Q: The target is a bacterial thioredoxin-like fold domain-containing protein, and the binder is a nanobody.

Target sequence: MIIKILGAGCDKCDKSYDNAVKAAADLGIEVEIEKVEDLITMMKYGIMTTPGIVVDEKVVMVGRVPKVEEFKSMIRA

Starting design: QVQLQESGGGLVQPGGSLRLSCTASESISKFLEMGWYRQISGKERELVARITIRIDFTDYSDSVKGRFTITRDNTKNTVYLQMNSLKRGDTAVYYCNAQRLLFGLADDIWGQGTQVTVSS

Structure prediction before any mutation:
Amino acid sequence: MIIKILGAGCDKCDKSYDNAVKAAADLGIEVEIEKVEDLITMMKYGIMTTPGIVVDEKVVMVGRVPKVEEFKSMIRA
Amino acid sequence: QVQLQESGGGLVQPGGSLRLSCTASESISKFLEMGWYRQISGKERELVARITIRIDFTDYSDSVKGRFTITRDNTKNTVYLQMNSLKRGDTAVYYCNAQRLLFGLADDIWGQGTQVTVSS
Repeated sequence: MIIKILGAGCDKCDKSYDNAVKAAADLGIEVEIEKVEDLITMMKYGIMTTPGIVVDEKVVMVGRVPKVEEFKSMIRA
Repeated sequence: QVQLQESGGGLVQPGGSLRLSCTASESISKFLEMGWYRQISGKERELVARITIRIDFTDYSDSVKGRFTITRDNTKNTVYLQMNSLKRGDTAVYYCNAQRLLFGLADDIWGQGTQVTVSS
């Protein structure tokens, strides 16, 4: 499973990343979590609103910081 | 032009129940999120309940947890809010919201609002 946090230089993107890392740690599950700041990759997903949250190539959320419990739900799915 | 049609509001006694409905003019599977917000008179619009569609995750404000339940029926393009154990403080205009990506940008669609009044 790969979770991508799309967005460059934003506090919401950093918090989203931190929440994702905490969710994986709390569950004891290995998950690849990437910060993606590359504009070409963001355009590939059709996202211009940050943060963009992509789980296994599927856009699930944009424009807000997911709670730790939301990330846990993504990981357990 | 996506539209949301709300129904089910009304007057109810404290402790009573109501069920709100919100029907979209297109398939709700196309949205990222749908939810219910409310505006209590003299206050800002606030989140009540939300579904993140693609992961089927529900979230509630602390003030309604355990009393309200958001559900959906994809075949009817409808999202519901079951409101139990209603209190006078739940009196508000309730708005349905849906969010989609439009040209890569978040696009929020709002219903017209439905009044819920909790009074004896």

How does this design sit on the target?

A: All structures and rankings here are computed, and none reflects a measured affinity. Numbering runs sequentially along each chain, without an antibody scheme.

The binder's CDR1 lays L32 against target V62 and pairs E33 with target R64. CDR2 spans the target's K58–V60 strand and the helix bearing E70, S73 and M74, while its D59 forms a salt bridge with target K67. CDR3 rests on target V62 and hydrogen-bonds to the target loop at M48 and T49.

Q: The first mutant carries the binder edits E33→G and A106→T. E33 makes that salt bridge to target R64, and the backbone of A106 hydrogen-bonds to target T49. What happens?

A: It ranks far lower, and the prediction cannot place it reliably. Losing the charge pair is a plausible cause, but the two edits cannot be separated. The start remains the working design.

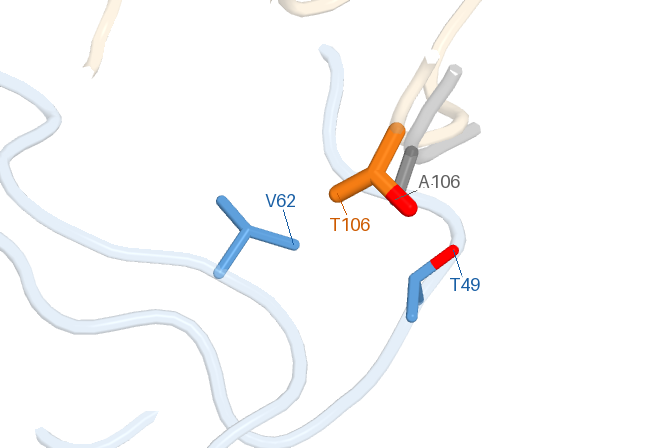
A106→T near target T49 and V62, with the old side chain gray, the new one orange and target residues blue. Each close-up shows one of several predicted models, with close polar atoms joined by dashes; the text goes by what most predictions agree on, which may be fewer bonds.

Q: What about F103→Y, where the CDR3 phenylalanine only grazes target M48?

A: The ranking is essentially unchanged, and the edit is not kept. Tyrosine grazes M48 too, so its hydroxyl probably has little to work with.

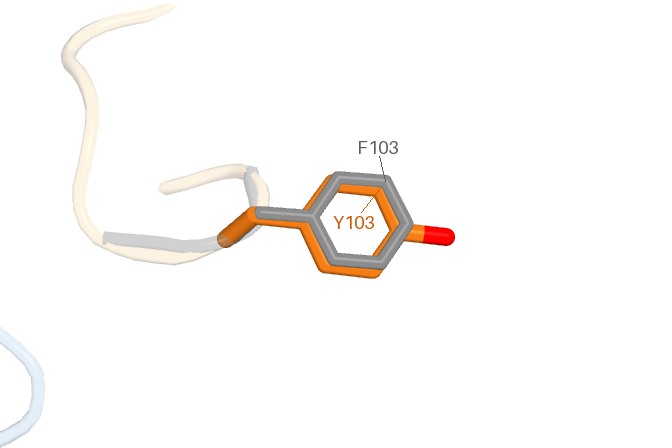
F103→Y, with no target residue near enough to draw.

Q: In CDR3, L101 rests on target V62 and L105 on target M48. How do L101→V and L105→M fare together?

A: They come out level with the working design, which stays. Both keep their partners, and binder L32 adds a contact with target M61. These spots seem to tolerate modest changes in hydrophobic shape.

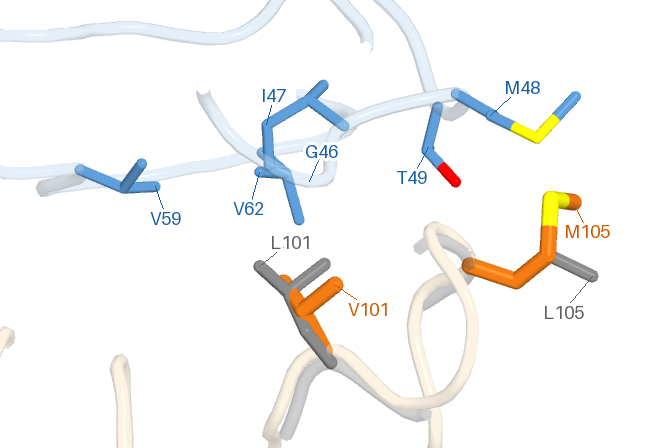
L101→V and L105→M beside target G46–T49, V59 and V62.

Q: Binder R50 lies against target R64, putting positive charges close together. What does R50→E do?

A: It ranks lower and is dropped. Although glutamate offers the opposite charge, it scarcely reaches R64. The longer arginine's contact may be worth more than any repulsion costs.

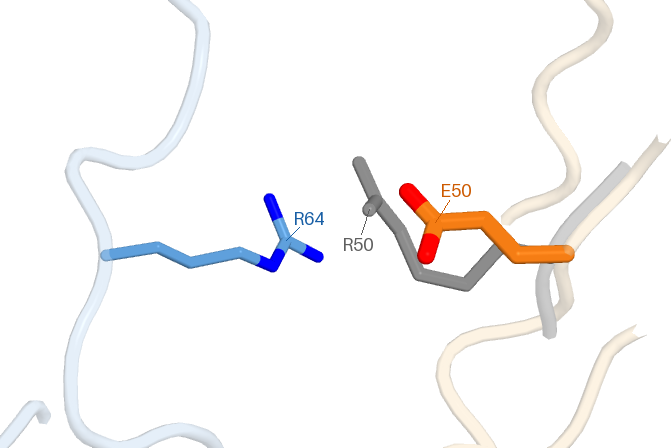
R50→E next to target R64.

Q: Next come G104→W and L105→V. G104 makes backbone-to-backbone hydrogen bonds with target M48 and T49, and L105 leans on M48.

A: This mutant comes out behind in the prediction. Tryptophan touches target M43, G46 and M48 and keeps the backbone bond to M48, but the one to T49 is gone. Valine merely brushes T49. The added bulk apparently fails to repay what the loop loses, though either edit could be responsible.

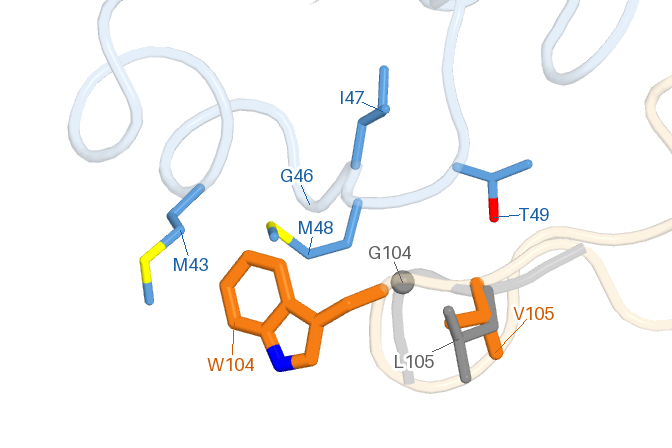
G104→W and L105→V by target M43 and G46–T49.

Q: And F103→G with L105→M? F103 has only a glancing contact with target M48, while L105 sits against it.

A: The ranking holds steady, so the working design stays. Glycine still skims M48 and methionine rests on it, while binder A106 loses its bond to target T49. Neither that bond nor the ring at 103 looks essential.

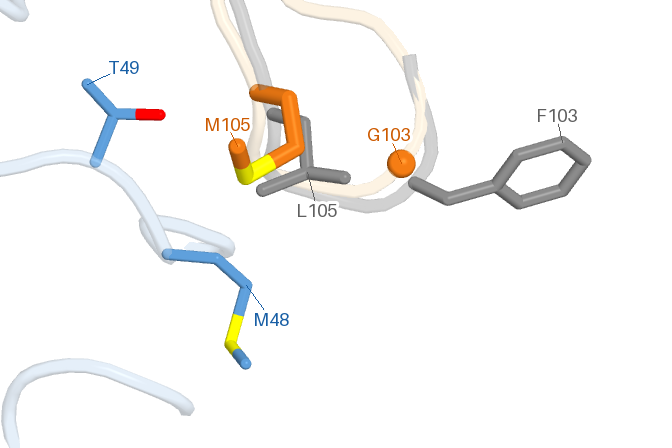
F103→G and L105→M near target M48 and T49.

Q: Binder T52 hydrogen-bonds to target R64, and L101 covers target V62. What follows from T52→N and L101→E?

A: The pair ranks lower. Asparagine bonds to the backbone of target V60 instead, and glutamate leaves V62, only brushing target G46. Binder R54 gains contact with V60, while binder R50 comes near the like-charged target K67. A charge probably suits the hydrophobic spot at V62 poorly, but that edit is not isolated.

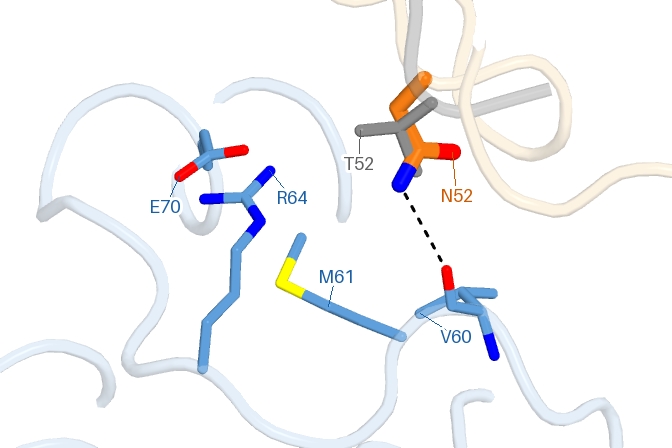
T52→N among target V60, M61, R64 and E70.

Q: How about L32→Q and R54→Y? L32 sits on target V62, and R54 lies along target K58 and hydrogen-bonds to the backbone of target V59.

A: They fall behind the working design. Tyrosine lies against target K58, V59 and V60 without the hydrogen bond, and glutamine makes only faint contact with target V59–M61. Lost hydrophobic cover over V62 may matter, though the blame could be shared.

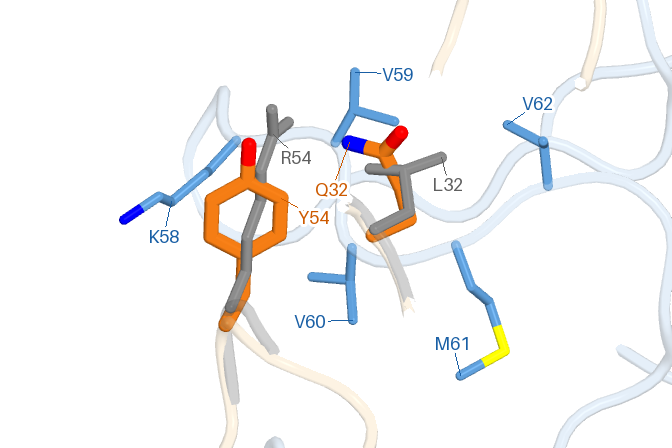
L32→Q and R54→Y along target K58–V62.

Q: E33→R reverses the charge of the binder residue paired with target R64. Where does that rank?

A: Lower, and the nanobody adopts a different pose. The arginine now touches target Y45 and bonds to the backbone of target E57. Replacing attraction to R64 with repulsion likely disfavors the original placement, which suggests that E33 helps position the binder.

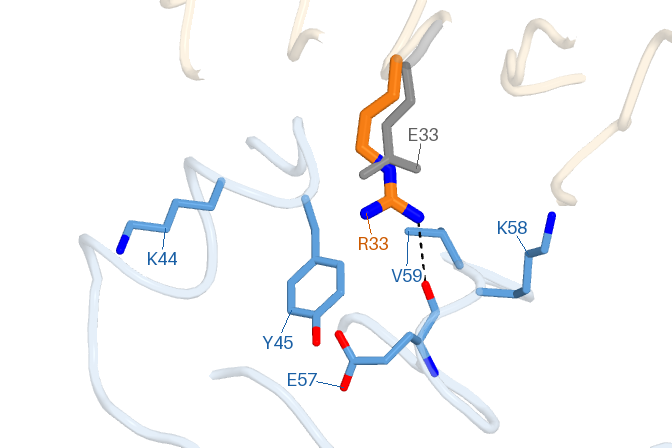
E33→R, with the old binder laid onto the new pose, near target K44, Y45 and E57–V59.

Q: L32→A shortens the leucine that rests on target V62. What is the result?

A: The mutant ranks far lower, with no dependable pose. Since this edit stands alone, L32 looks like an anchor. Alanine is presumably too short to cover the hydrophobic strand, and the glutamine tried earlier too polar.

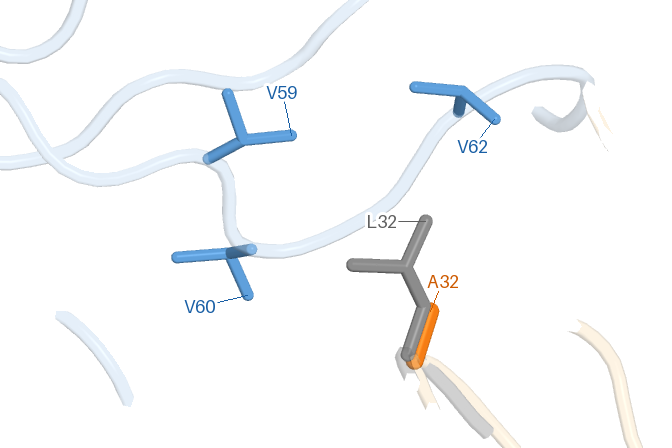
L32→A facing target V59, V60 and V62.

Q: Now take F57→V and L105→F. F57 lies across target E69, E70 and S73, and L105 touches target M48.

A: This mutant comes out far ahead in the prediction and becomes the working design. Valine keeps E70 and S73, leaves E69 and reaches target M74, while the new phenylalanine stays on M48. Binder T52 trades its bond to target R64 for contact with target V60, and binder D59 meets E70 despite their like charges. A smaller residue at 57 may let CDR2 settle against the helix, but this pair alone cannot assign the credit.

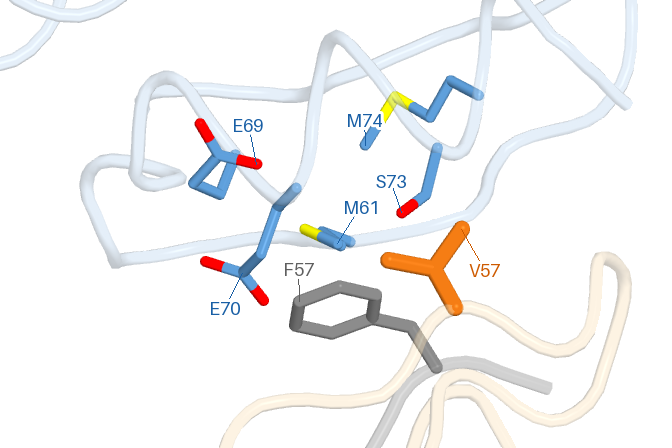
F57→V beside target M61, E69, E70, S73 and M74.

Q: Binder D56 has no consistent contact with the target. Does D56→G change anything?

A: It ranks higher and is carried forward. Glycine has no steady partner either, and binder T52 and I55 lose touch with target V60 and M74 respectively. The contacts do not explain the gain. Glycine may simply ease the turn in CDR2.

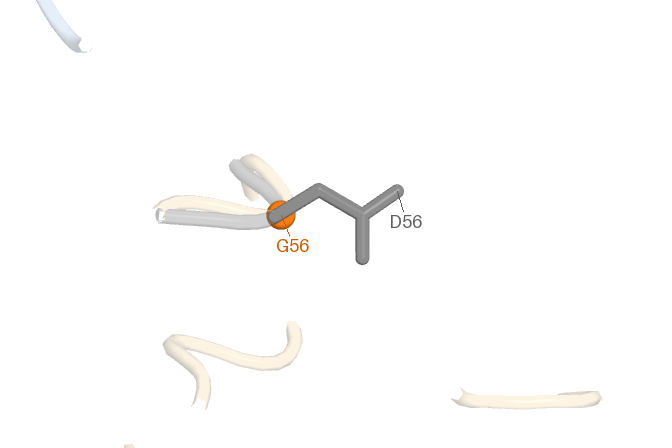
D56→G, with no target residue within drawing range.

Q: What of R54→Q and V57→S? R54 bonds to the backbone of target V59, and V57 touches target E70, S73 and M74.

A: The mutant comes out ahead and takes over as the working design. Glutamine lies against target K58, and serine keeps S73 and M74. Binder L32 and T52 gain contact with target V60, and binder I55 with target V55. Binder D59 loses some contact with target K67, and A106 its bond to target T49.

Removing a positive charge beside K58 could help, as could a closer fit to the strand. Neither edit is tested alone.

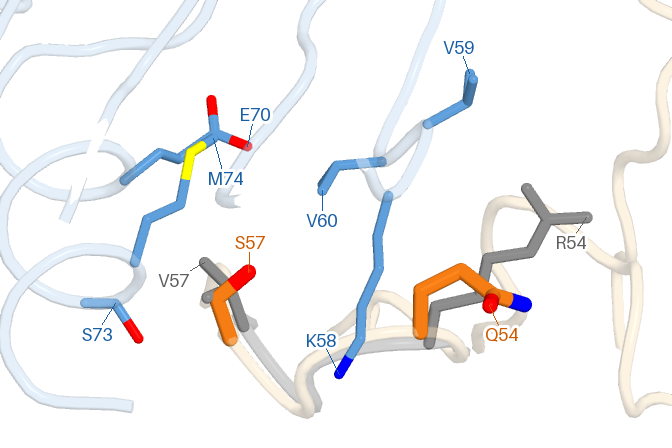
R54→Q and V57→S against target K58–V60, E70, S73 and M74.

Q: L101→W enlarges the CDR3 residue on target V62. How does it do?

A: It ranks lower and is set aside. Tryptophan spreads over target G46, I47, V59 and V62, but binder L32 loses target V60 and V62, and G104 loses its backbone bond to target T49. The ring seems to gain its contacts by crowding out its neighbors.

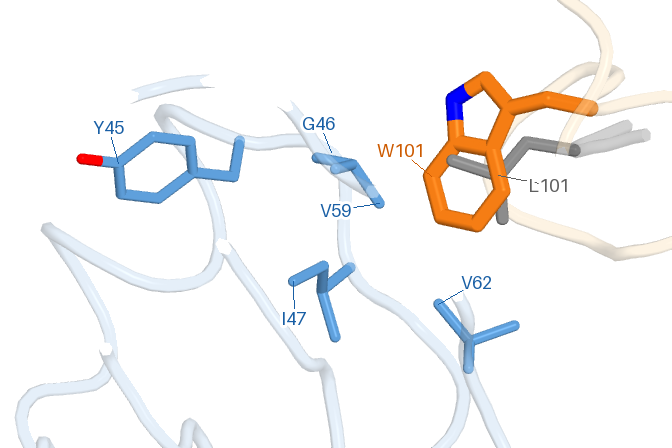
L101→W amid target Y45–I47, V59 and V62.

Q: And S57→Y, where the serine meets target S73 and M74?

A: It comes out far behind in the prediction. Tyrosine lies on target E69, E70 and S73, as the original phenylalanine did. Binder T52 gains hydrogen bonds to target R64 and E70, and A106 regains its bond to target T49. However, binder L32 and T52 come off target V60, and E33 off target M61. A ring here probably props the binder away from the strand, and the extra hydrogen bonds do not compensate.

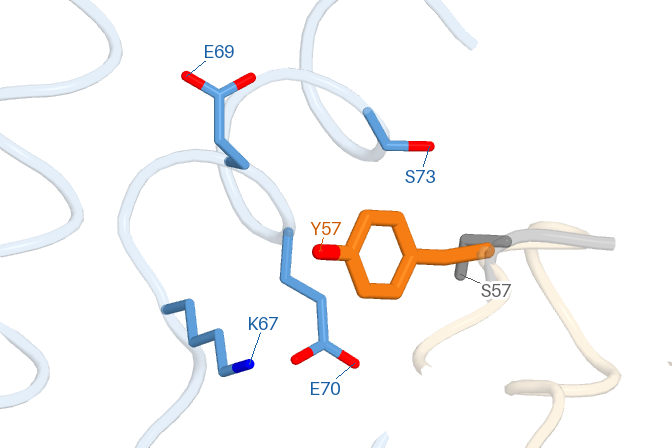
S57→Y, with the old binder laid onto the new pose, near target K67, E69, E70 and S73.

Q: F105→L restores the original residue at a position resting on target M48. What happens?

A: The two rank about the same, and F105 stays. Leucine also rests on M48, although binder G104 loses its backbone bond to target T49. This suggests that the earlier large gain owed more to F57→V than to L105→F, though the surrounding sequence has since changed.

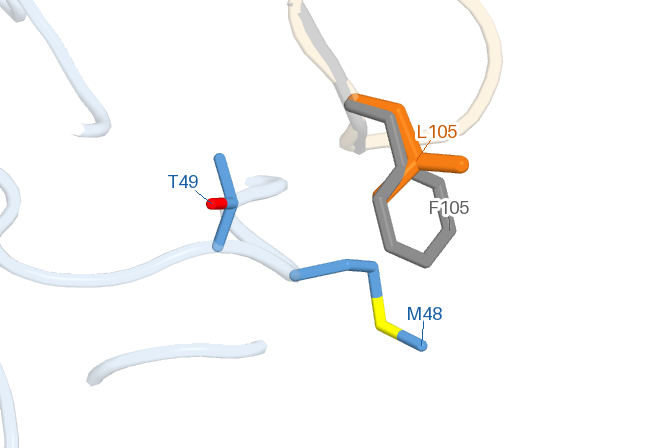
F105→L by target M48 and T49.

Q: Which design is best overall?

A: It is the one carrying R54→Q, D56→G, F57→S and L105→F. It ranks far higher than the start, and its interface is predicted with confidence.

Final design: QVQLQESGGGLVQPGGSLRLSCTASESISKFLEMGWYRQISGKERELVARITIQIGSTDYSDSVKGRFTITRDNTKNTVYLQMNSLKRGDTAVYYCNAQRLLFGFADDIWGQGTQVTVSS

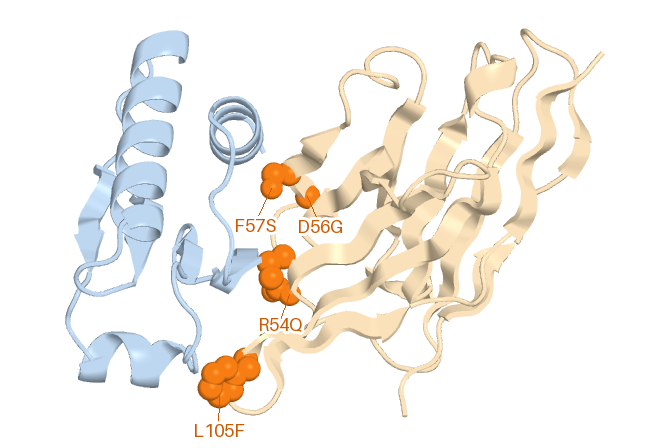
The whole final complex, with the target pale blue, the binder pale orange and side chains that differ from the start as orange spheres.

Q: So what does this target want from a binder?

A: The predictions favor hydrophobic cover of the target's V59–V62 strand, with leucine at binder 32, a medium aliphatic residue at 101, and T52 and I55 against target V60. They favor glutamate at binder 33 to pair with target R64, and arginine over glutamate at 50. Binder D59 retains its salt bridge to target K67.

Toward the target's S73 and M74, the predictions prefer a small residue at binder 57, preceded by glycine at 56, with glutamine at 54 fitting beside target K58. At the target's M48–T49 loop, binder G104 supplies backbone hydrogen bonds, 105 accepts leucine, methionine or phenylalanine, and 103 is permissive.

The things to avoid are a shortened side chain at binder 32, a positive charge at 33, an aromatic ring at 57 and tryptophan at 101. Added contacts are not predicted to pay when they cost the binder its hold on the target's hydrophobic strand.